# Changes to an antibody Fv at a helix-and-loop surface of RecO

The binder covers a patch of short helices and connecting loops on RecO, a DNA repair protein, here from Verrucomicrobiota. The middle of the patch is largely nonpolar, with exposed backbone and charged side chains around it.

Target sequence: METTNAILLRKRKLSDTSLIISWCTDSLGTIETVAKGARRPKSAFAGKLDLFFEVEIQLKRSRKSSLHTLTEAVLRNPFGGIRENYLRTLTASYFVELIEISTAPEHPVPELFHLLQRAFGFLDAHDADRRAVRHFESELARLAGVHDTAMLKSDPAAALGALFGRLPRGRAELLKALV

Starting Fv: VH: QVQLVQSGAEVKKPGSSVKVSCKASGGSLSEQAVSWVRQAPGQGLEWMGWIYPSQGAPNYAQKFQGRVIITADESSNTAYMELNSLKSEDTAVYYCAKRENDDDGYYRNNYLSGFNIWGQGTMVTVSS VL: DIVLTQTPLSLPVSLGDQASISCRSSQSLKSPLGFIFFHWYLQKPGQSPKLLIYKVSIRFSGVPDRFSGSGSGTDFTLKISRVEAEDLGVYFCSQLAANLTITFGAGTKLELK

Modelled complex:
Amino acid sequence: METTNAILLRKRKLSDTSLIISWCTDSLGTIETVAKGARRPKSAFAGKLDLFFEVEIQLKRSRKSSLHTLTEAVLRNPFGGIRENYLRTLTASYFVELIEISTAPEHPVPELFHLLQRAFGFLDAHDADRRAVRHFESELARLAGVHDTAMLKSDPAAALGALFGRLPRGRAELLKALV
Amino acid sequence: QVQLVQSGAEVKKPGSSVKVSCKASGGSLSEQAVSWVRQAPGQGLEWMGWIYPSQGAPNYAQKFQGRVIITADESSNTAYMELNSLKSEDTAVYYCAKRENDDDGYYRNNYLSGFNIWGQGTMVTVSS
Amino acid sequence: DIVLTQTPLSLPVSLGDQASISCRSSQSLKSPLGFIFFHWYLQKPGQSPKLLIYKVSIRFSGVPDRFSGSGSGTDFTLKISRVEAEDLGVYFCSQLAANLTITFGAGTKLELK
Repeated sequence: METTNAILLRKRKLSDTSLIISWCTDSLGTIETVAKGARRPKSAFAGKLDLFFEVEIQLKRSRKSSLHTLTEAVLRNPFGGIRENYLRTLTASYFVELIEISTAPEHPVPELFHLLQRAFGFLDAHDADRRAVRHFESELARLAGVHDTAMLKSDPAAALGALFGRLPRGRAELLKALV
Repeated sequence: QVQLVQSGAEVKKPGSSVKVSCKASGGSLSEQAVSWVRQAPGQGLEWMGWIYPSQGAPNYAQKFQGRVIITADESSNTAYMELNSLKSEDTAVYYCAKRENDDDGYYRNNYLSGFNIWGQGTMVTVSS
Repeated sequence: DIVLTQTPLSLPVSLGDQASISCRSSQSLKSPLGFIFFHWYLQKPGQSPKLLIYKVSIRFSGVPDRFSGSGSGTDFTLKISRVEAEDLGVYFCSQLAANLTITFGAGTKLELK
């Protein structure tokens, strides 16, 4: 049994009753869990499992696979302001995609969790803009080990694209919509 | 499938410049980095720099900083490498190379994997 | 700059032999986010290099399973379980550093005795 703070990155159906949840965690890296019974009308997980939620989770590790079992969830912060604005939602999704391209599964990087937590805290309270996107990209590039280059100041996205081989496909459309 | 086709062989005098082109077909250059790598006769591979065309900023190996200019023209789907102040030791085959992901785009576990697409090479001979 | 040192520089073999090629990095290649951008290429005579193995141990599409890569940190190994004629050529290791620069090893020529 392990406990960690986590941000919900993705959820997908496993069955009529269960979900598979992808998490960015502060102590276990990025992980996937089965939330058994999460789709049932009276699930113990009701109201606790949605995109961008910060959740304190308890899980049981599988010794046989990379898919673990979610045993408890305590909602810490829903970041509700993100969902009330379309551009905030698109920006949060973009940040999730950046986390996904830049992480090895189950490799702990607490600073990455804290970066995402701060970014969602900002989007909870403020409209998304191009400065917020570039700041996140710059901090992610720095965490990836890019140091002391003009690229961190002027074009952090190019550094990320070069290092990880691509950028999220929606970036150009997102930037066009932001001020 | 993306293919990279380079310009033909060149013979140059010391002190001059060369500009090698690398045209992509079957896909776009704009979404991924393009690198230039050279190989002197009988020698190993030497990376010169790369450009991420949609972002516009090149990154150069220290050895070539100040002598190499890497550019891209998205409208013609072509990358270029220009090497100035040529010396006899610049005699080499010059390759363009890029990474193309084999998965259906986006895997969390499929990050930069090295160059799987290479041009045919362009021989540049610098002789006095 | 990161230096990759390959050993041996020349590896004479008979067909059917097992072959092992080493590549040592002057500093750890593990990135702060946990990835190792380390790759192996084969260059046959008169051809462009071809990607064999990326991210230490993952065979590129179409590469036979007689090729395997392993290693961590600074020491990396390419193994060929049974050398075939099409395996002859020069093998290069390569890395992408966090400063977005790339280096290659000097190469190992796999050739018949």

All structures and binding outcomes here come from computation, not measurement. Binder residues are marked VH or VL and numbered sequentially along each chain, not by an antibody scheme; unmarked residues belong to RecO. Each mutant is compared with the parent sequence, the best design up to that point.

## 1. VH Y52D + Y106F

With VH Y52D + Y106F, predicted binding drops sharply. In the parent, VH Tyr52 lies against Ala158, Gly161 and Leu167, and VH Tyr106 against Ile101 and Arg166. The mutant cannot be placed reliably on RecO. Putting a carboxylate on a nonpolar surface is plausibly costlier than removing a hydroxyl, but the changes are not tested separately.

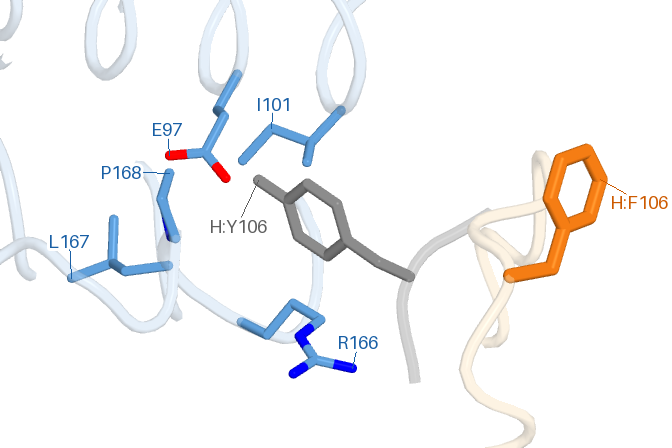
VH Y106F overlaid on the parent pose near Ile101 and Arg166, with the old side chain gray, the new one orange and target residues blue. The close-ups each come from a single predicted structure, whose polar contacts are dashed; the text goes by what most predictions agree on, which may be fewer bonds.

## 2. VH Q55S + G105E + N110K

Evaluated together, VH Q55S + G105E + N110K help predicted binding. VH Gln55 rests on Ala158, whereas serine only grazes Ala158 and Asp155. VH Glu105 loses the glycine's faint contact with Arg166 and Arg169, and VH position 110 makes no lasting contact in either form. VH Gln32 now meets Arg166, but these shifts do not clearly explain the gain. The parent sequence takes all three changes.

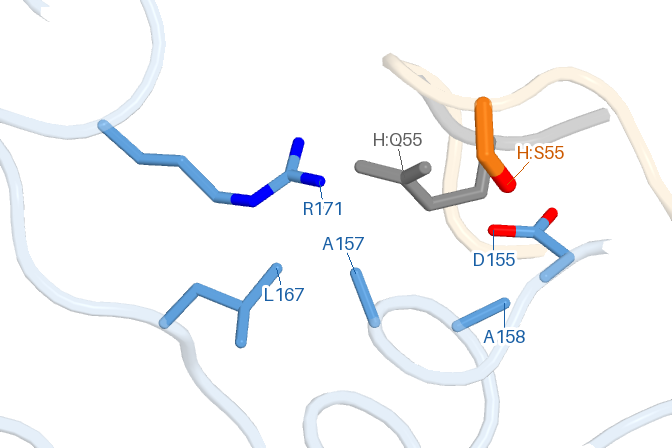
VH Q55S beside Asp155 and Ala158.

## 3. VL L33S + G34N + F35E

Introduced into CDR-L1, VL L33S + G34N + F35E severely compromise predicted affinity. In the parent, VL Leu33 sits among Ser102, Val109, Leu143 and Ala144, VL Gly34 brushes His107, and VL Phe35 covers Ser102 to Ala104 and Phe164. No dependable bound structure emerges for the mutant. Making this stretch polar probably removes too much hydrophobic contact.

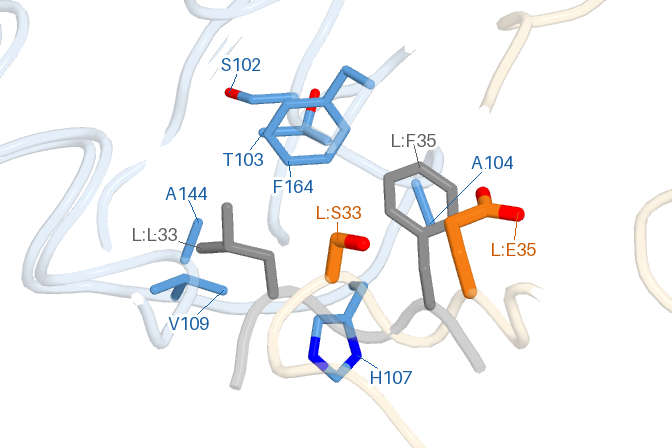
VL L33S + F35E near Ser102, Val109, Ala144 and Phe164.

## 4. VL G34D + F37M

Predicted affinity following VL G34D + F37M turns out lower. VL Asp34 turns a faint contact with His107 into packing and a hydrogen bond. VL Phe37 spans Leu163 and Phe164, however, and methionine retains only Phe164. The lost nonpolar coverage may outweigh the new bond.

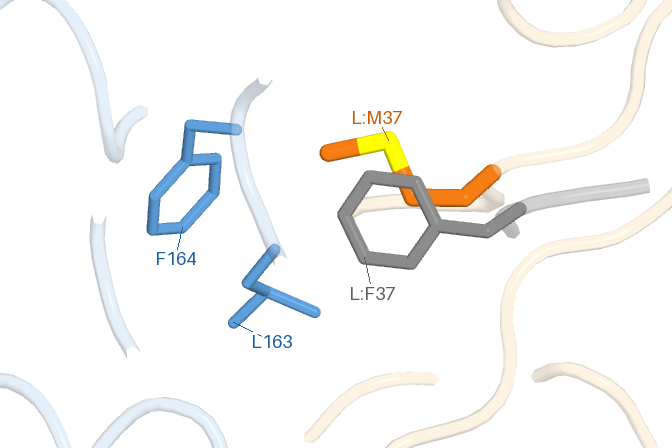
VL F37M beside Leu163 and Phe164.

## 5. VL F35N

Against RecO, the VL F35N form is predicted to perform better than the parent sequence. The ring's contacts with Ser102, Thr103, Ala104 and Phe164 give way to a hydrogen bond from asparagine to the Ser102 backbone, and VH Trp50 loses contact with Ala158. Exposed loop backbone appears to suit a small amide better than an aromatic ring. The change is carried forward.

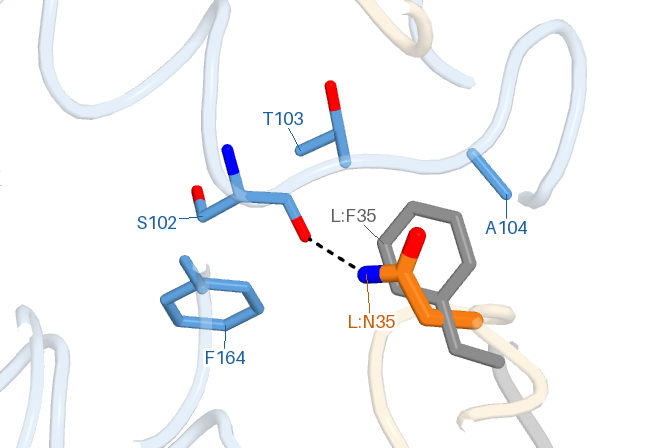
VL F35N with Ser102, Thr103, Ala104 and Phe164.

## 6. VH R99H + VL A98G

With VH R99H + VL A98G, predicted binding goes up. VH His99 lies against Gly165, as the arginine does. VL Gly98 exchanges the alanine's contact with Gly145 for a main-chain hydrogen bond with His147. VL Asn99 also reaches His147, and VH Trp50 reaches Met151. Removing the methyl group may let CDR-L3 approach more closely, although either change could account for the gain. Both join the parent sequence.

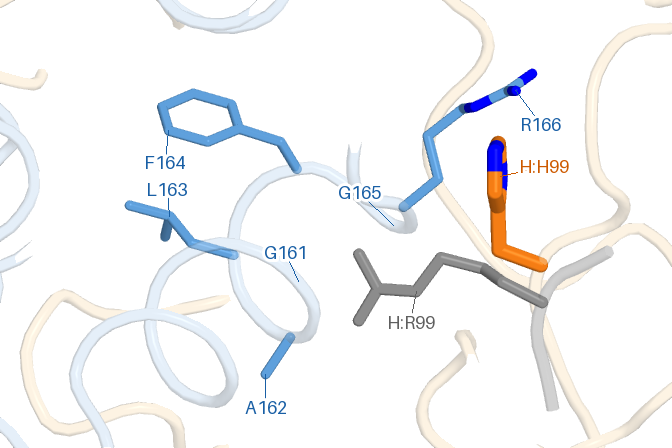
VH R99H near Phe164, Gly165 and Arg166.

## 7. VL A97L

Evaluated alone, VL A97L hurts predicted binding. Leucine, like alanine, makes only marginal contact with Leu163. Meanwhile, VH Trp50 loses Met151 and VL Asn99 loses His147. The extra bulk seems to disturb its neighbors without adding useful contact.

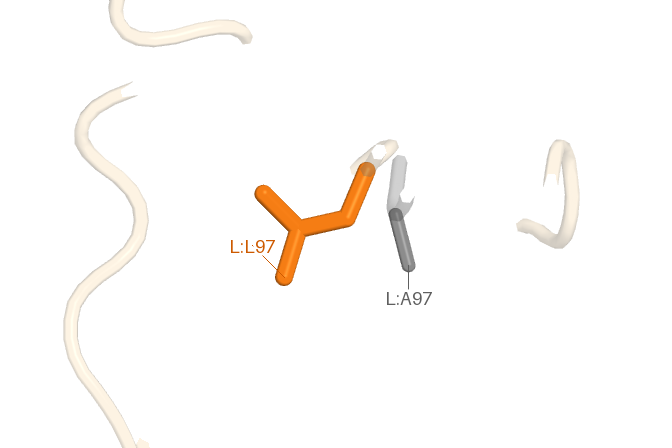
VL A97L, with no target residue near enough to be drawn.

## 8. VH S55Q + Y106D + VL L33F

Introduced into the binder, VH S55Q + Y106D + VL L33F reduce predicted affinity. In the current parent, VH Ser55 hydrogen-bonds to Asp155; glutamine only rests against Asp155 and Ala158. VH Asp106 gives up the tyrosine's contact with Ile101, which VH Tyr111 also loses. VL Phe33 keeps the leucine's contacts and adds Thr103, Leu112 and Leu140, while VH Tyr52 bonds to the Leu167 backbone. These gains apparently do not offset the losses.

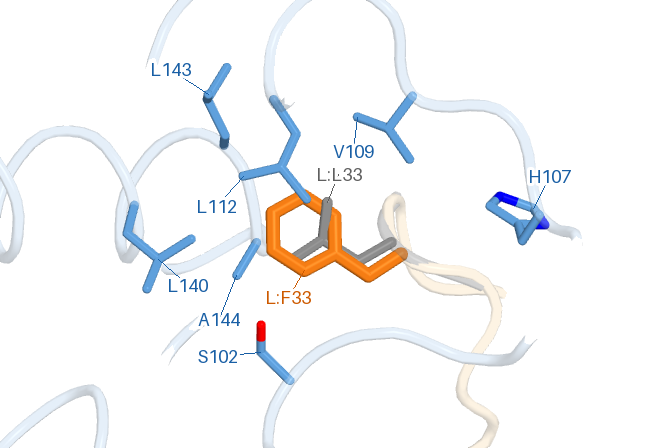
VL L33F among Val109, Leu112, Leu140 and Leu143.

## 9. VH D103T + Y107I + VL L33N

Predicted affinity following VH D103T + Y107I + VL L33N turns out much lower. VH position 103 remains peripheral, and VH Ile107 loses the tyrosine's contact with Glu100. VL Asn33 forms hydrogen bonds with the backbone of Ser102 and Leu143, but loses Val109 and the leucine's main-chain bond to Ala104. An amide is probably a poor filler for this largely hydrophobic pocket.

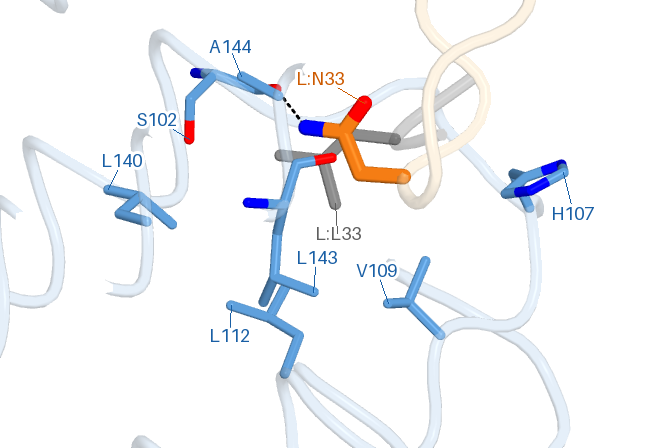
VL L33N among Ser102, Val109, Leu143 and Ala144.

## 10. VH D103Q + Y107H + Y111S

The VH D103Q + Y107H + Y111S form is predicted to perform worse than the parent sequence. VH Gln103 loses a faint contact with Arg169. VH Ser111 stays on Ile101 and bonds to its backbone, but neither it nor VH His107 keeps the tyrosine contact with Glu100. The smaller side chains may leave this helix too sparsely covered.

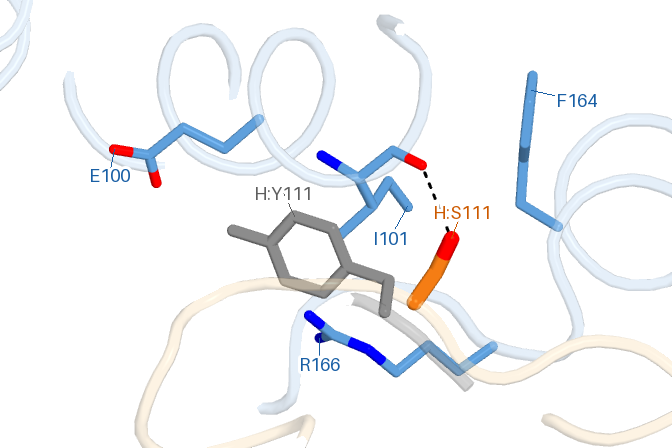
VH Y111S beside Glu100 and Ile101.

## 11. VH Y52R + Y107F + Y111F

With VH Y52R + Y107F + Y111F, predicted binding falls steeply. VH Arg52 forms a salt bridge with Asp155 and contacts Ala157 and Ala158, but leaves Gly161 and Leu167. Both phenylalanines lose Glu100, although VH Phe111 keeps Ile101 and adds Arg166. VH Ala33 also loses Ala162. A salt bridge at the rim seems insufficient to replace these contacts.

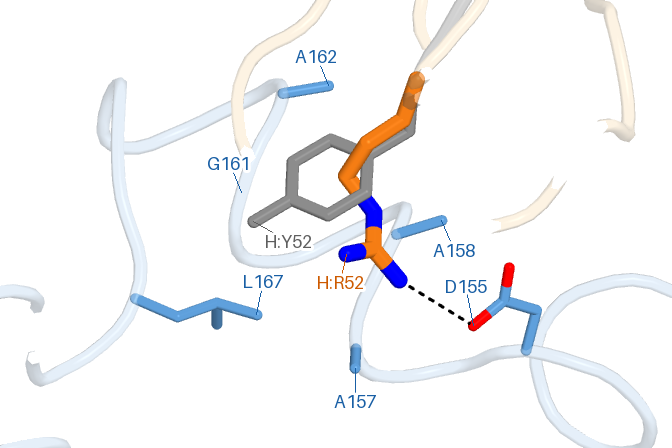
VH Y52R near Asp155, Ala158, Gly161 and Leu167.

## 12. VL F37I

Evaluated alone, VL F37I weakens predicted binding. Isoleucine keeps Leu163 but loses Phe164, the reverse of methionine in mutant 4. VL Gly98 and VL Asn99 also lose His147, while VH Gln32 gains Arg166. Both results suggest that the breadth of the aromatic ring is needed to span Leu163 and Phe164.

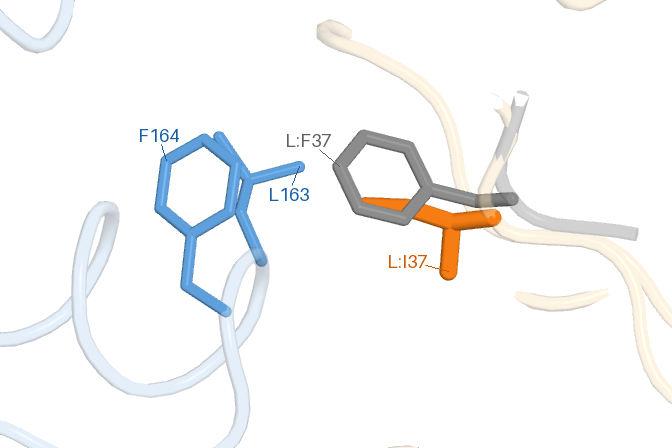
VL F37I beside Leu163 and Phe164.

## 13. VH Q32Y + S55Y

Introduced together, VH Q32Y + S55Y greatly reduce predicted affinity. VH Gln32 skims Gly165, whereas tyrosine lies against Arg166. VH Tyr55 reaches Ala158, Leu167 and Arg171 but forfeits the serine's bond to Asp155. VH Ala33 loses Ala162 and VL Asn99 loses His147, suggesting that the added bulk shifts the Fv.

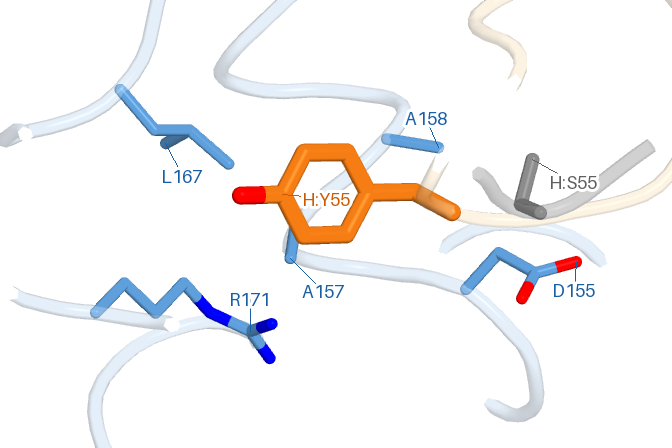
VH S55Y near Asp155, Ala158, Leu167 and Arg171.

## 14. VH D102N + Y106F + VL L33K

Predicted affinity following VH D102N + Y106F + VL L33K turns out far lower. In the parent, VH Asp102 grazes Arg169, VH Tyr106 rests on Ile101 and VL Leu33 occupies its pocket. The mutant's placement is too uncertain to assign contacts. Burying a lysine charge is a likely cost, although VH Y106F also occurs in mutant 1 and may contribute.

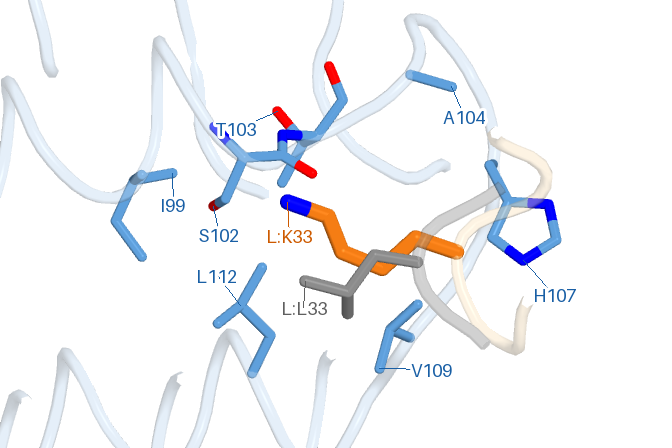
VL L33K overlaid on the parent pose near Ser102, Val109 and Leu112.

## 15. VH S55R + N101T + VL L33Q

The VH S55R + N101T + VL L33Q form is predicted to perform far worse than the parent sequence. The changes replace the serine bonded to Asp155, the asparagine against Arg166 and the leucine beside Val109 and Leu143. Without a reliable bound structure, the cause remains open, but the result matches the other mutants with a polar residue at VL position 33.

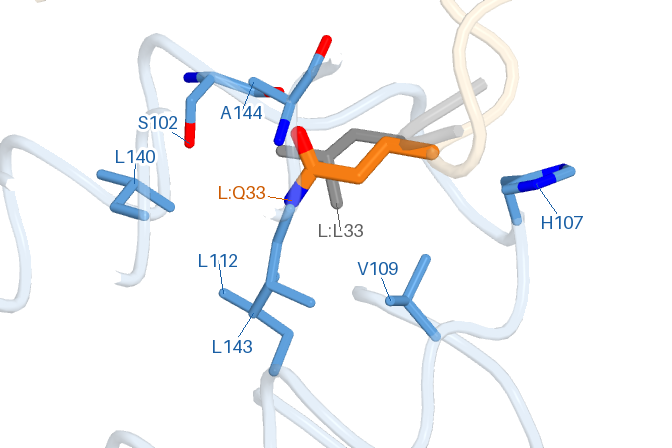
VL L33Q among Val109, Leu143 and Ala144.

## 16. VH Q32Y + A33P

With VH Q32Y + A33P, predicted binding stays about level. VH Tyr32 extends the glutamine's faint contact with Gly165 into packing on Gly165 and Arg166. VH Pro33 contacts Gly165 in place of Ala162, and VL Asn99 gains Asp148. The tolerance of VH Q32Y here points toward VH S55Y as the cost in mutant 13, unless proline compensates. The parent sequence is retained.

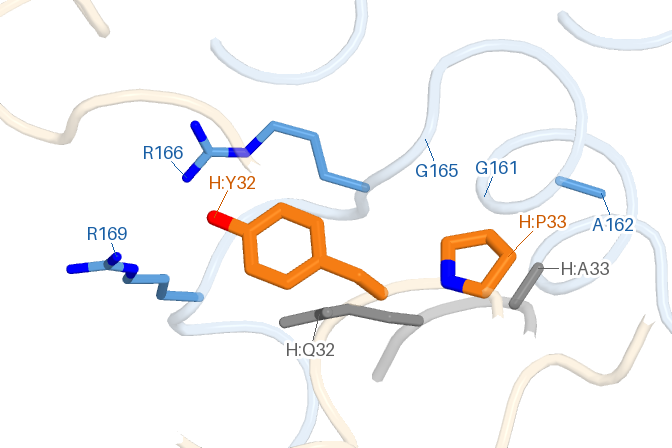
VH Q32Y + A33P near Ala162, Gly165 and Arg166.

## Best design and target preferences

The best design is mutant 6, which carries VH Q55S + R99H + G105E + N110K and VL F35N + A98G. It has a confidently modelled interface and is predicted to bind far better than the starting Fv.

Final Fv: VH: QVQLVQSGAEVKKPGSSVKVSCKASGGSLSEQAVSWVRQAPGQGLEWMGWIYPSSGAPNYAQKFQGRVIITADESSNTAYMELNSLKSEDTAVYYCAKHENDDDEYYRNKYLSGFNIWGQGTMVTVSS VL: DIVLTQTPLSLPVSLGDQASISCRSSQSLKSPLGNIFFHWYLQKPGQSPKLLIYKVSIRFSGVPDRFSGSGSGTDFTLKISRVEAEDLGVYFCSQLAGNLTITFGAGTKLELK

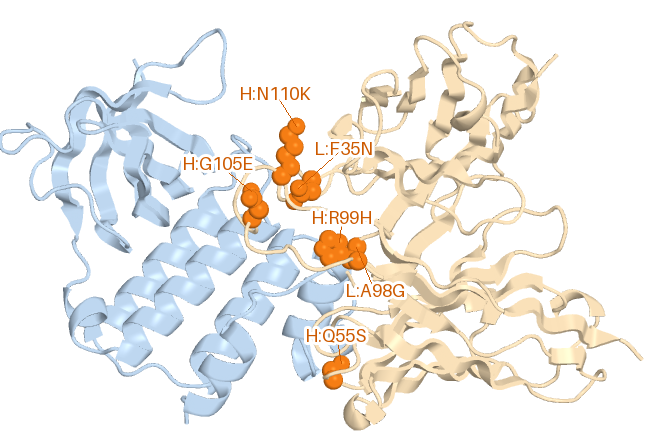
The final complex, with RecO pale blue, the Fv pale orange and side chains that differ from the start as orange spheres.

The predictions favor hydrophobic and aromatic side chains at the main contact sites: VL Leu33 beside Val109 and Leu143, VL Phe37 across Leu163 and Phe164, and VH Tyr52 over Ala158, Gly161 and Leu167. VH Tyr106, Tyr107 and Tyr111 cover Glu100 and Ile101. VH Trp50, VL Leu96 and VL Leu100, which are never varied, add contacts around Ala162 and Leu163.

Around these sites, the predictions favor small residues that form hydrogen bonds: VL Asn35 to the Ser102 backbone, VL Gly98 to the His147 backbone and VH Ser55 to Asp155. Of these three, only VL Asn35 is supported by a single-change comparison.

They disfavor an aliphatic replacement for VL Phe37 and extra bulk at VL position 97. Evidence from combined changes also argues against polar residues at VL position 33, charge at VH position 52, large side chains at VH position 55 and replacement of the three contacting CDR-H3 tyrosines. A new hydrogen bond or salt bridge does not ensure better predicted binding when established packing is lost with it.